# Side-chain swaps in a minibinder for a NUMOD4 domain-containing protein

The target is a NUMOD4 domain-containing protein from Lactobacillaceae.

Target sequence: MEGQANKIYELRPYQNWKNIPGYEGLYQASVFGYIRSATRILYKGKNHVPTKTAGKIIAPWIDSSGYLKVDLYKSGKRRCEKVHQLIAKTFIQNPKNKATVNHKDENPLNNTVQNLEWMTNKENVNYGTRIQRVKEKQGLHILRRAPNQEKTFYFTLHEAERKTGIPRQSISYAIKHKTLLKGYRWEVV

Starting binder: QKLNNNYIARRYMILQLMRLLNPEGGEEQEELEKEVDEGLKKRMTKDEFSEFFEKILDKLEEIIEKQ

The two are predicted to dock like this:
Amino acid sequence: MEGQANKIYELRPYQNWKNIPGYEGLYQASVFGYIRSATRILYKGKNHVPTKTAGKIIAPWIDSSGYLKVDLYKSGKRRCEKVHQLIAKTFIQNPKNKATVNHKDENPLNNTVQNLEWMTNKENVNYGTRIQRVKEKQGLHILRRAPNQEKTFYFTLHEAERKTGIPRQSISYAIKHKTLLKGYRWEVV
Amino acid sequence: QKLNNNYIARRYMILQLMRLLNPEGGEEQEELEKEVDEGLKKRMTKDEFSEFFEKILDKLEEIIEKQ
């Protein structure tokens, strides 16, 4: 009983953080693919009491190529960093000094350490083509549009099937052929 | 376009972790996932998102402890 509760708590993203190389004391990464500002001591109140203040999770965004990015600041300058590169640099040794980082499941939003590996540019070219195919077939975000322009958003085809009861193959077909399904338009976004 | 991408990224970030921590899911988790969707429809600063994420994880931990 108690061991299971401790195990769940250990998976929480605010634990087991490691300094990102080049951002020591500023930003940290987790094995689950999250970035935070570093935990720090702040002097709070009129008595300036030293208080250990937990860092804040950094909200990511998706670039034009489909990769997750964060805006990090160092020496007063903003840098747009790819999350998967930060995670790989933090947790995955690169003794052969390979230039790129690949997503094993071809989902560029999944930046868990287990899903990442260093690759040469040549090795990664074939995976770039696969990433585009994954966006078109599965693991892509789905928009359902009503005739009155109301929108409903689903994370994946699987979620859309689970929430609507419509087979995901039928939704995929409607997206590919731009046909109405159950009175709605369906799109990959 | 950038606004839509922020919603997608934030949604993926929260839901992926929730499903990793509680793979069995269940009715309470499905309701919490709806709360995530509703919350992310509102404009949030980066700080407000960080607080929102923490609150969702606290609620998920309560769900897991009941199971």

All structures and outcomes here come from comparing computed models, and none is measured.

## Y7W

Problem: Is the Y7W variant predicted to bind more strongly or more weakly than the starting design?

Solution: Far more strongly. In binder helix 1, Y7 has no stable partner, whereas W7 rests against target F153, plausibly because its larger ring reaches farther. The binder shifts, adding contacts with target R12 and Y14. This variant becomes the incumbent, the design that further swaps build on.

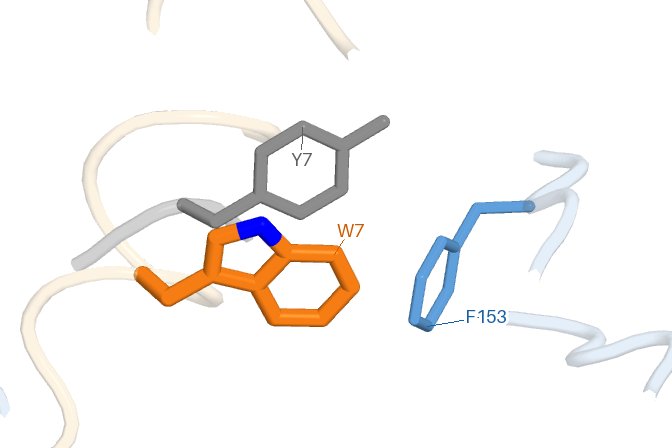
Y7W beside target F153, with the old side chain gray, the new one orange and the target blue. Each close-up shows one of several predicted models, with close polar atoms joined by dashes; the text counts only contacts that most of the models share.

## Q16K

Problem: Is predicted binding worse or better with Q16K?

Solution: Worse. This helix 1 position keeps its hydrogen bond to target N110, but the binder moves, gaining a contact with target L11 while losing others with F32 and R12. A longer, charged side chain may fit poorly here.

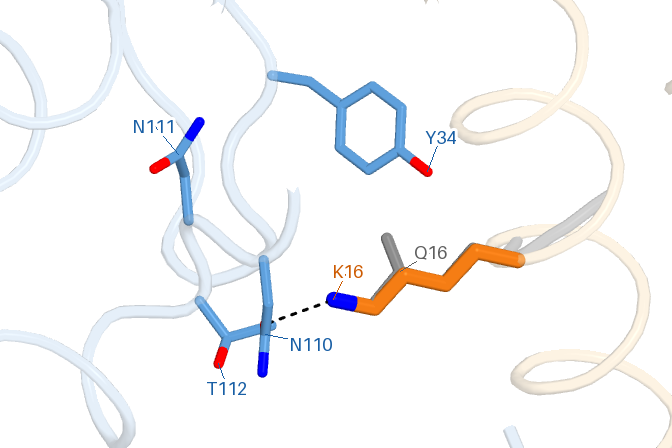
Q16K near target Y34, N110 and T112, with the old binder overlaid on the new pose.

## N6I

Problem: How does N6I alter modelled recognition of the target?

Solution: Recognition worsens. N6 in helix 1 only grazes target P60 and W61, and I6 grazes W61 alone. Such faint contacts do not explain the decline.

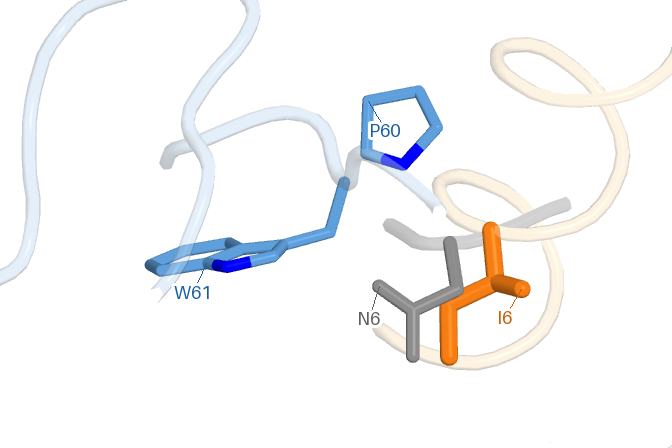
N6I beside target P60 and W61.

## N6I/Q16K

Problem: Where do predictions place N6I/Q16K relative to the incumbent?

Solution: Far below it. I6 has no lasting contact, K16 fails to hydrogen-bond with target N110, and binder E61 loses its bond to target Y14. Each swap hurts alone, and their costs appear to accumulate.

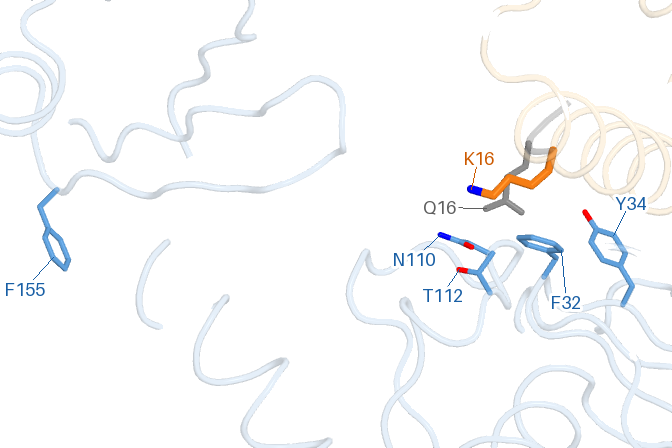
Q16K among target F32, Y34, N110, T112 and F155.

## L3V/D58A

Problem: Is L3V/D58A expected to make a stronger binder or a weaker one?

Solution: A weaker one. Position 3 in helix 1 has no regular partner either way. In helix 3, A58 gives up the salt bridge to target R12, and E54's backbone bond to that arginine also goes. The lost charge is the likelier cause, though it is not isolated.

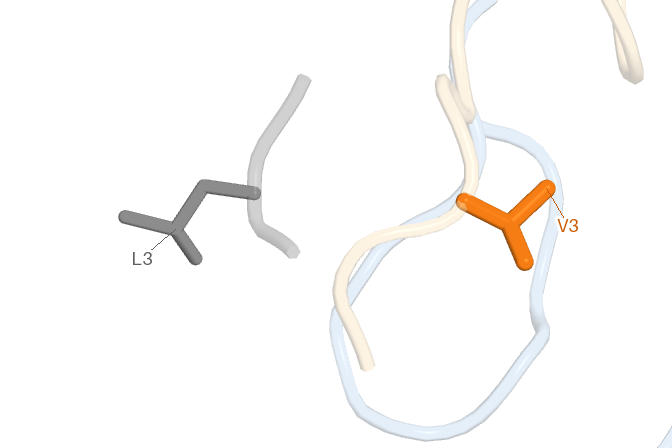
L3V, with the old binder overlaid on the new pose and no target residue near enough to draw.

## R11K

Problem: Does R11K make computed binding better or worse?

Solution: Worse. R11 in helix 1 lies against target F153 and hydrogen-bonds to its backbone, while K11 does neither. Since both are positive, arginine's reach and flat guanidinium group probably matter more than charge.

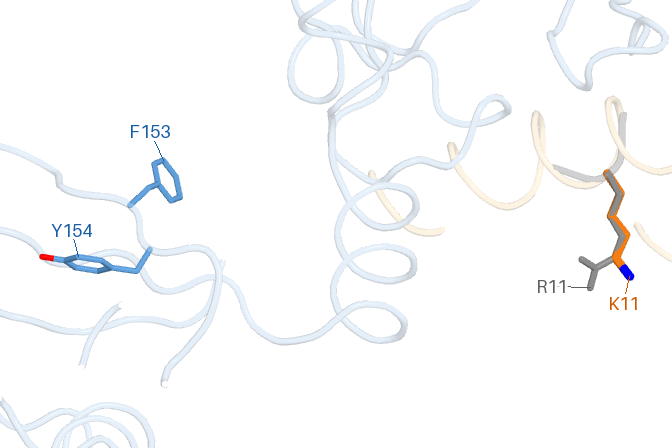
R11K beside target F153 and Y154.

## W7Y/L15M

Problem: What does W7Y/L15M do to predicted recognition?

Solution: It worsens. Restoring Y7 removes the contact with target F153, and M15 loses leucine's packing against target F155. Helix 1 seems to benefit from covering these aromatic rings, although each swap's share is uncertain.

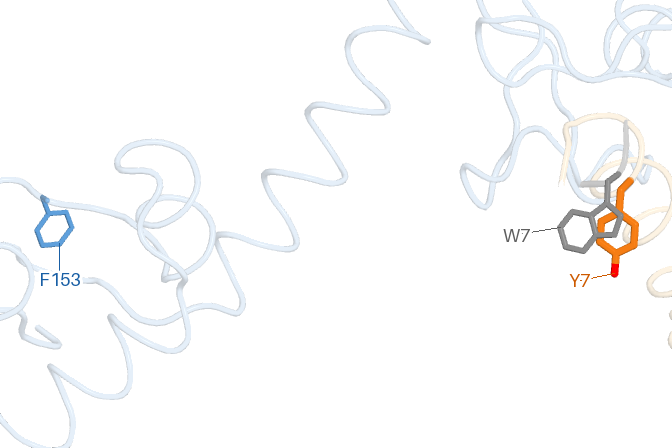
W7Y beside target F153.

## R19L

Problem: Where does the modelled R19L variant land against the incumbent?

Solution: Below it. R19 in helix 1 leans on target F155 and forms a salt bridge with target E159. Leucine keeps neither contact, which apparently outweighs any relief from the positive charge of nearby target K163.

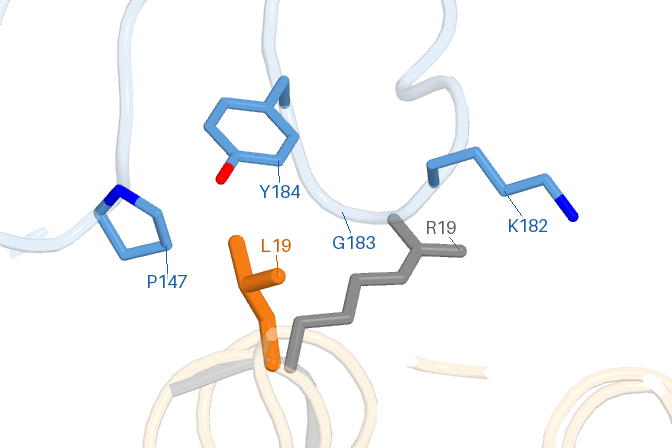
R19L with target P147, K182 and Y184, the old binder overlaid on the new pose.

## D58E/E61R

Problem: Is D58E/E61R predicted to strengthen binding or weaken it?

Solution: To weaken it. Both original helix 3 acids form salt bridges with target R12, and E61 also hydrogen-bonds to target Y14. Afterwards, E58 has no steady partner despite keeping its charge, and R61 lies against target K7. Disrupting the acidic pair around R12 is a plausible cause.

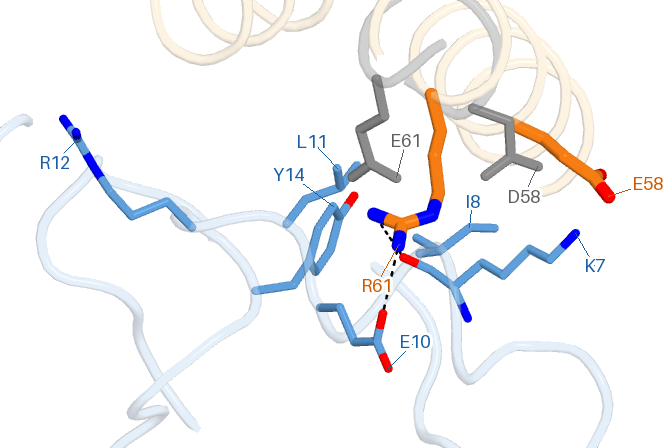
D58E/E61R near target K7, R12 and Y14.

## F53V/L57M

Problem: Is modelled binding worse or better with F53V/L57M?

Solution: Better. These helix 3 positions keep their partners, V53 meeting target I57 and M57 meeting target R12. As the binder resettles, its N6 packs against target W61, and its R10 gains packing and a hydrogen bond at target P60. Together the swaps may let helix 1 sit more snugly. Both join Y7W in the incumbent.

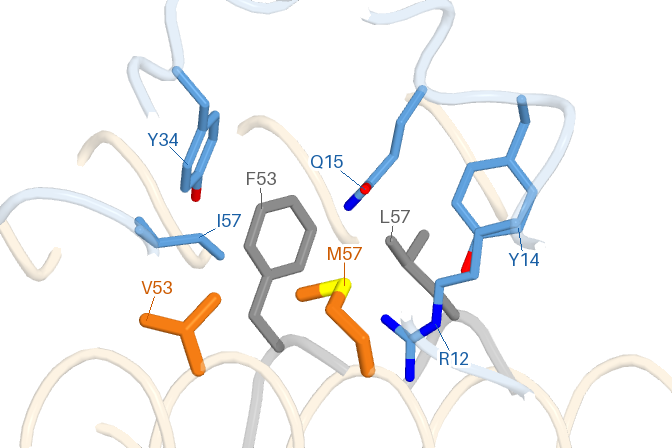
F53V/L57M near target R12, Y14, Y34 and I57.

## L20K/D58Q

Problem: How does L20K/D58Q change computed recognition?

Solution: It worsens greatly. In helix 1, L20 covers target F32, whereas K20 meets target T112 instead. Neutral Q58 cannot keep the salt bridge to target R12. A hydrophobic contact and a charge pair vanish together, so either could be responsible.

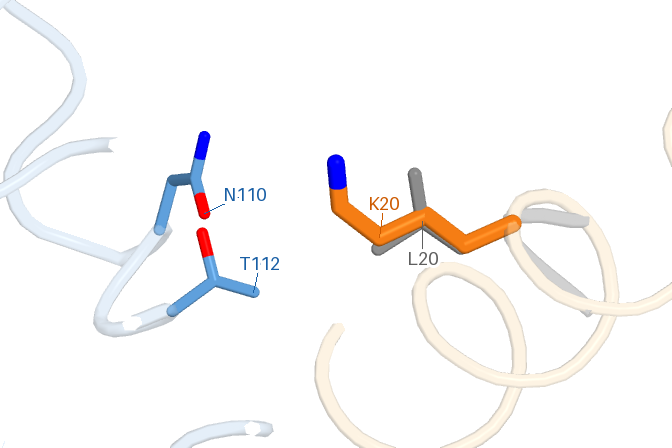
L20K near target N110 and T112, with the old binder overlaid on the new pose.

## K2Y/I8E

Problem: Where is K2Y/I8E predicted to stand relative to the incumbent?

Solution: About on par. Loop position 2 has no stable contact before or after, and E8 in helix 1 loses only a glancing touch on target L109. Both positions seem peripheral, and the incumbent stays.

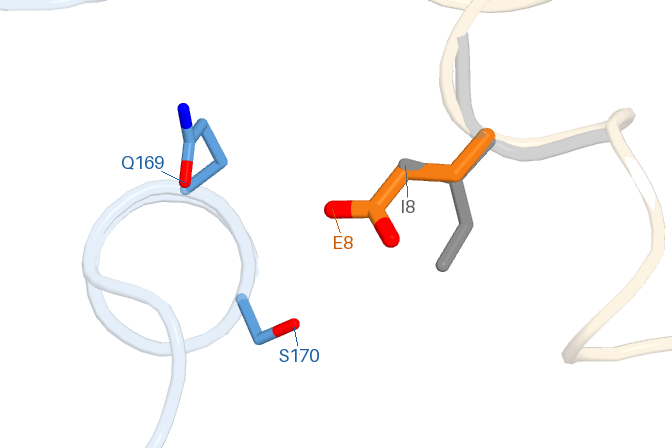
I8E near target Q169 and S170, with the old binder overlaid on the new pose.

## M13F

Problem: Is the M13F variant a stronger or a weaker binder in the models?

Solution: A much weaker one. M13 in helix 1 nestles among target Y34, P60 and L68. F13 keeps the backbone bond to Y34 but trades L68 for target I57, and the binder adopts a different pose. A rigid ring probably cannot fit where flexible methionine does.

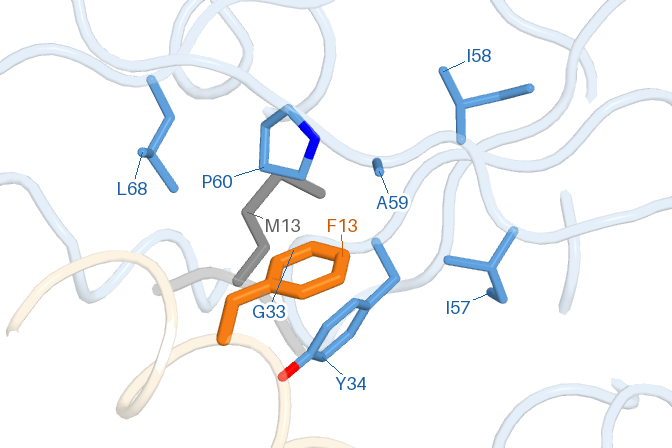
M13F among target Y34, I57, P60 and L68.

## K2Y/Q16K

Problem: Is binding expected to be worse or better with K2Y/Q16K?

Solution: Far worse. Y2 finds no partner, K16 loses the hydrogen bond to target N110, and binder R10 leaves target P60. Q16K is the likelier cause, given its earlier cost alone.

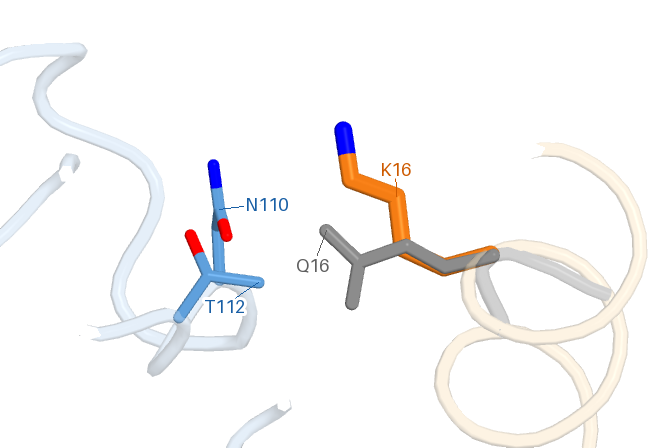
Q16K near target N110 and T112, with the old binder overlaid on the new pose.

## K2Y/N6I

Problem: How does K2Y/N6I affect predicted recognition?

Solution: It worsens sharply. In this incumbent, N6 packs against target W61 and hydrogen-bonds to the backbone of target I62. Isoleucine's side chain cannot make that bond and only brushes the surface. Y2 again has no partner, so suspicion falls mainly on N6I.

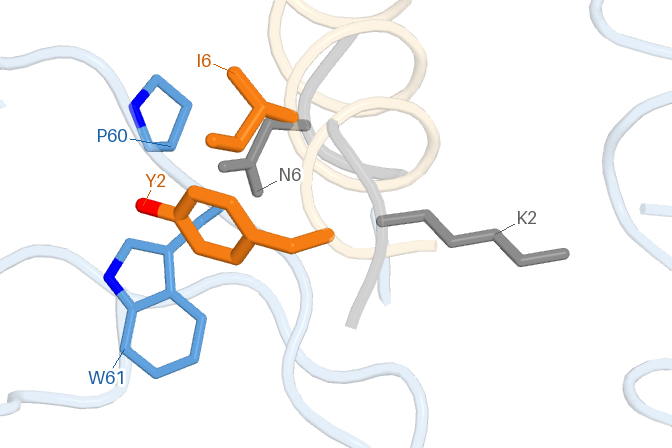
K2Y/N6I with target P60 and W61, the old binder overlaid on the new pose.

## F49A/E54Q

Problem: Where do the models put F49A/E54Q relative to the incumbent?

Solution: Far below it. F49 in helix 3 spans target I57 through P60, while A49 scarcely reaches A59. Q54 loses the backbone bond to target R12, and binder Q16 parts from target N110. Removing the broad ring may unseat the binder, but neither swap is tested alone.

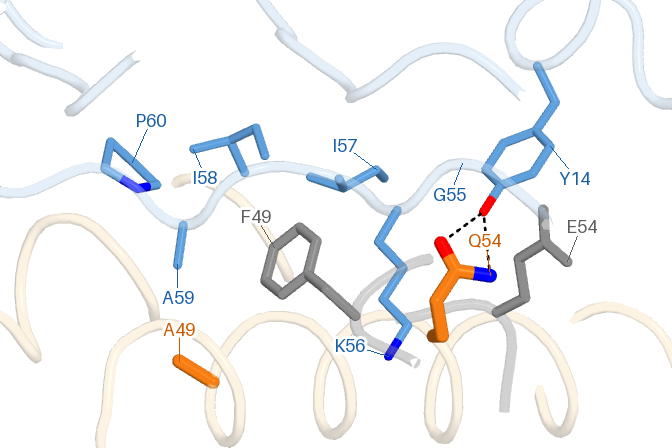
F49A/E54Q near target K56, I57, A59 and P60.

## A9D/E24D

Problem: Is A9D/E24D predicted to give a stronger binder or a weaker one?

Solution: A far weaker one, with no reliable pose from which to read contacts. In the incumbent, A9 in helix 1 lightly touches target L68 and L109, while loop residue E24 has no steady partner. A charge beside those leucines may be costly, but this remains conjecture.

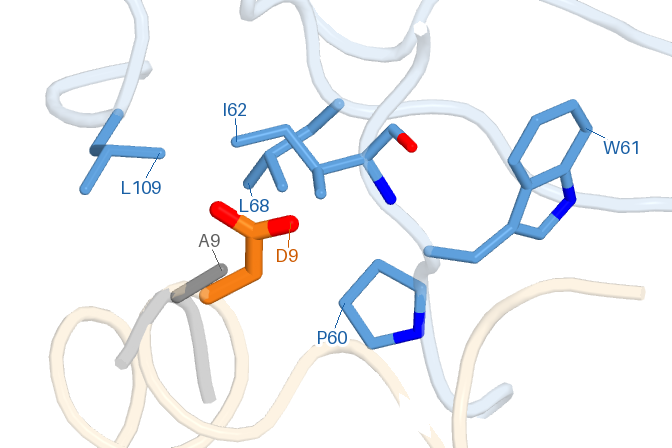
A9D near target P60, L68 and L109, with the variant overlaid on the earlier design's pose.

## What the target wants

The best design carries Y7W/F53V/L57M and is predicted to bind far better than the start, with a confidently modelled interface.

Final binder: QKLNNNWIARRYMILQLMRLLNPEGGEEQEELEKEVDEGLKKRMTKDEFSEFVEKIMDKLEEIIEKQ

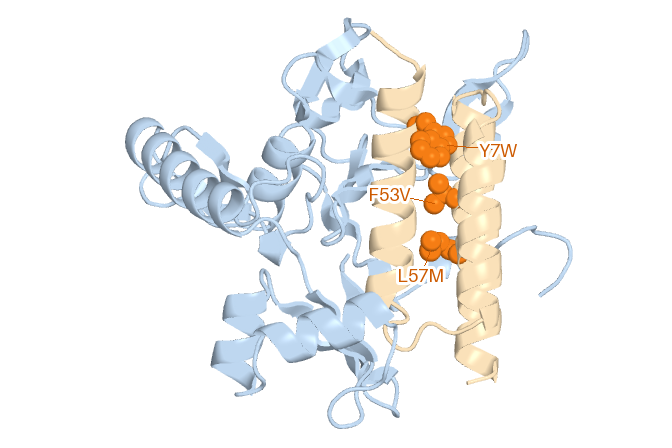
The final complex, with the target pale blue, the binder pale orange and changed side chains as orange spheres.

On binder helix 1, the predictions favor flexible M13 among target Y34, P60 and L68, with leucines 17, 20 and 21 covering target F32, Y34 and Y14. They also favor hydrogen-bonding side chains: N6, R10, Y12 and Q16 reach target I62, P60, N107 and N110, respectively. Binder W7, R11 and R19 each outperform the alternative tried, although their earlier contacts are not steady features of the final interface.

On helix 3, the models favor aromatic F49 across target I57 to P60, polar S50 at the backbone of target I57, and the hydrophobic V53/M57 pair. Acidic D47 and D58 complement target K56 and R12.

The predictions argue against lysine at binder position 16, isoleucine at 6 and phenylalanine at 13. Less directly, the combined swaps warn against shrinking F49, replacing D58 or placing a charge at 9 or 20.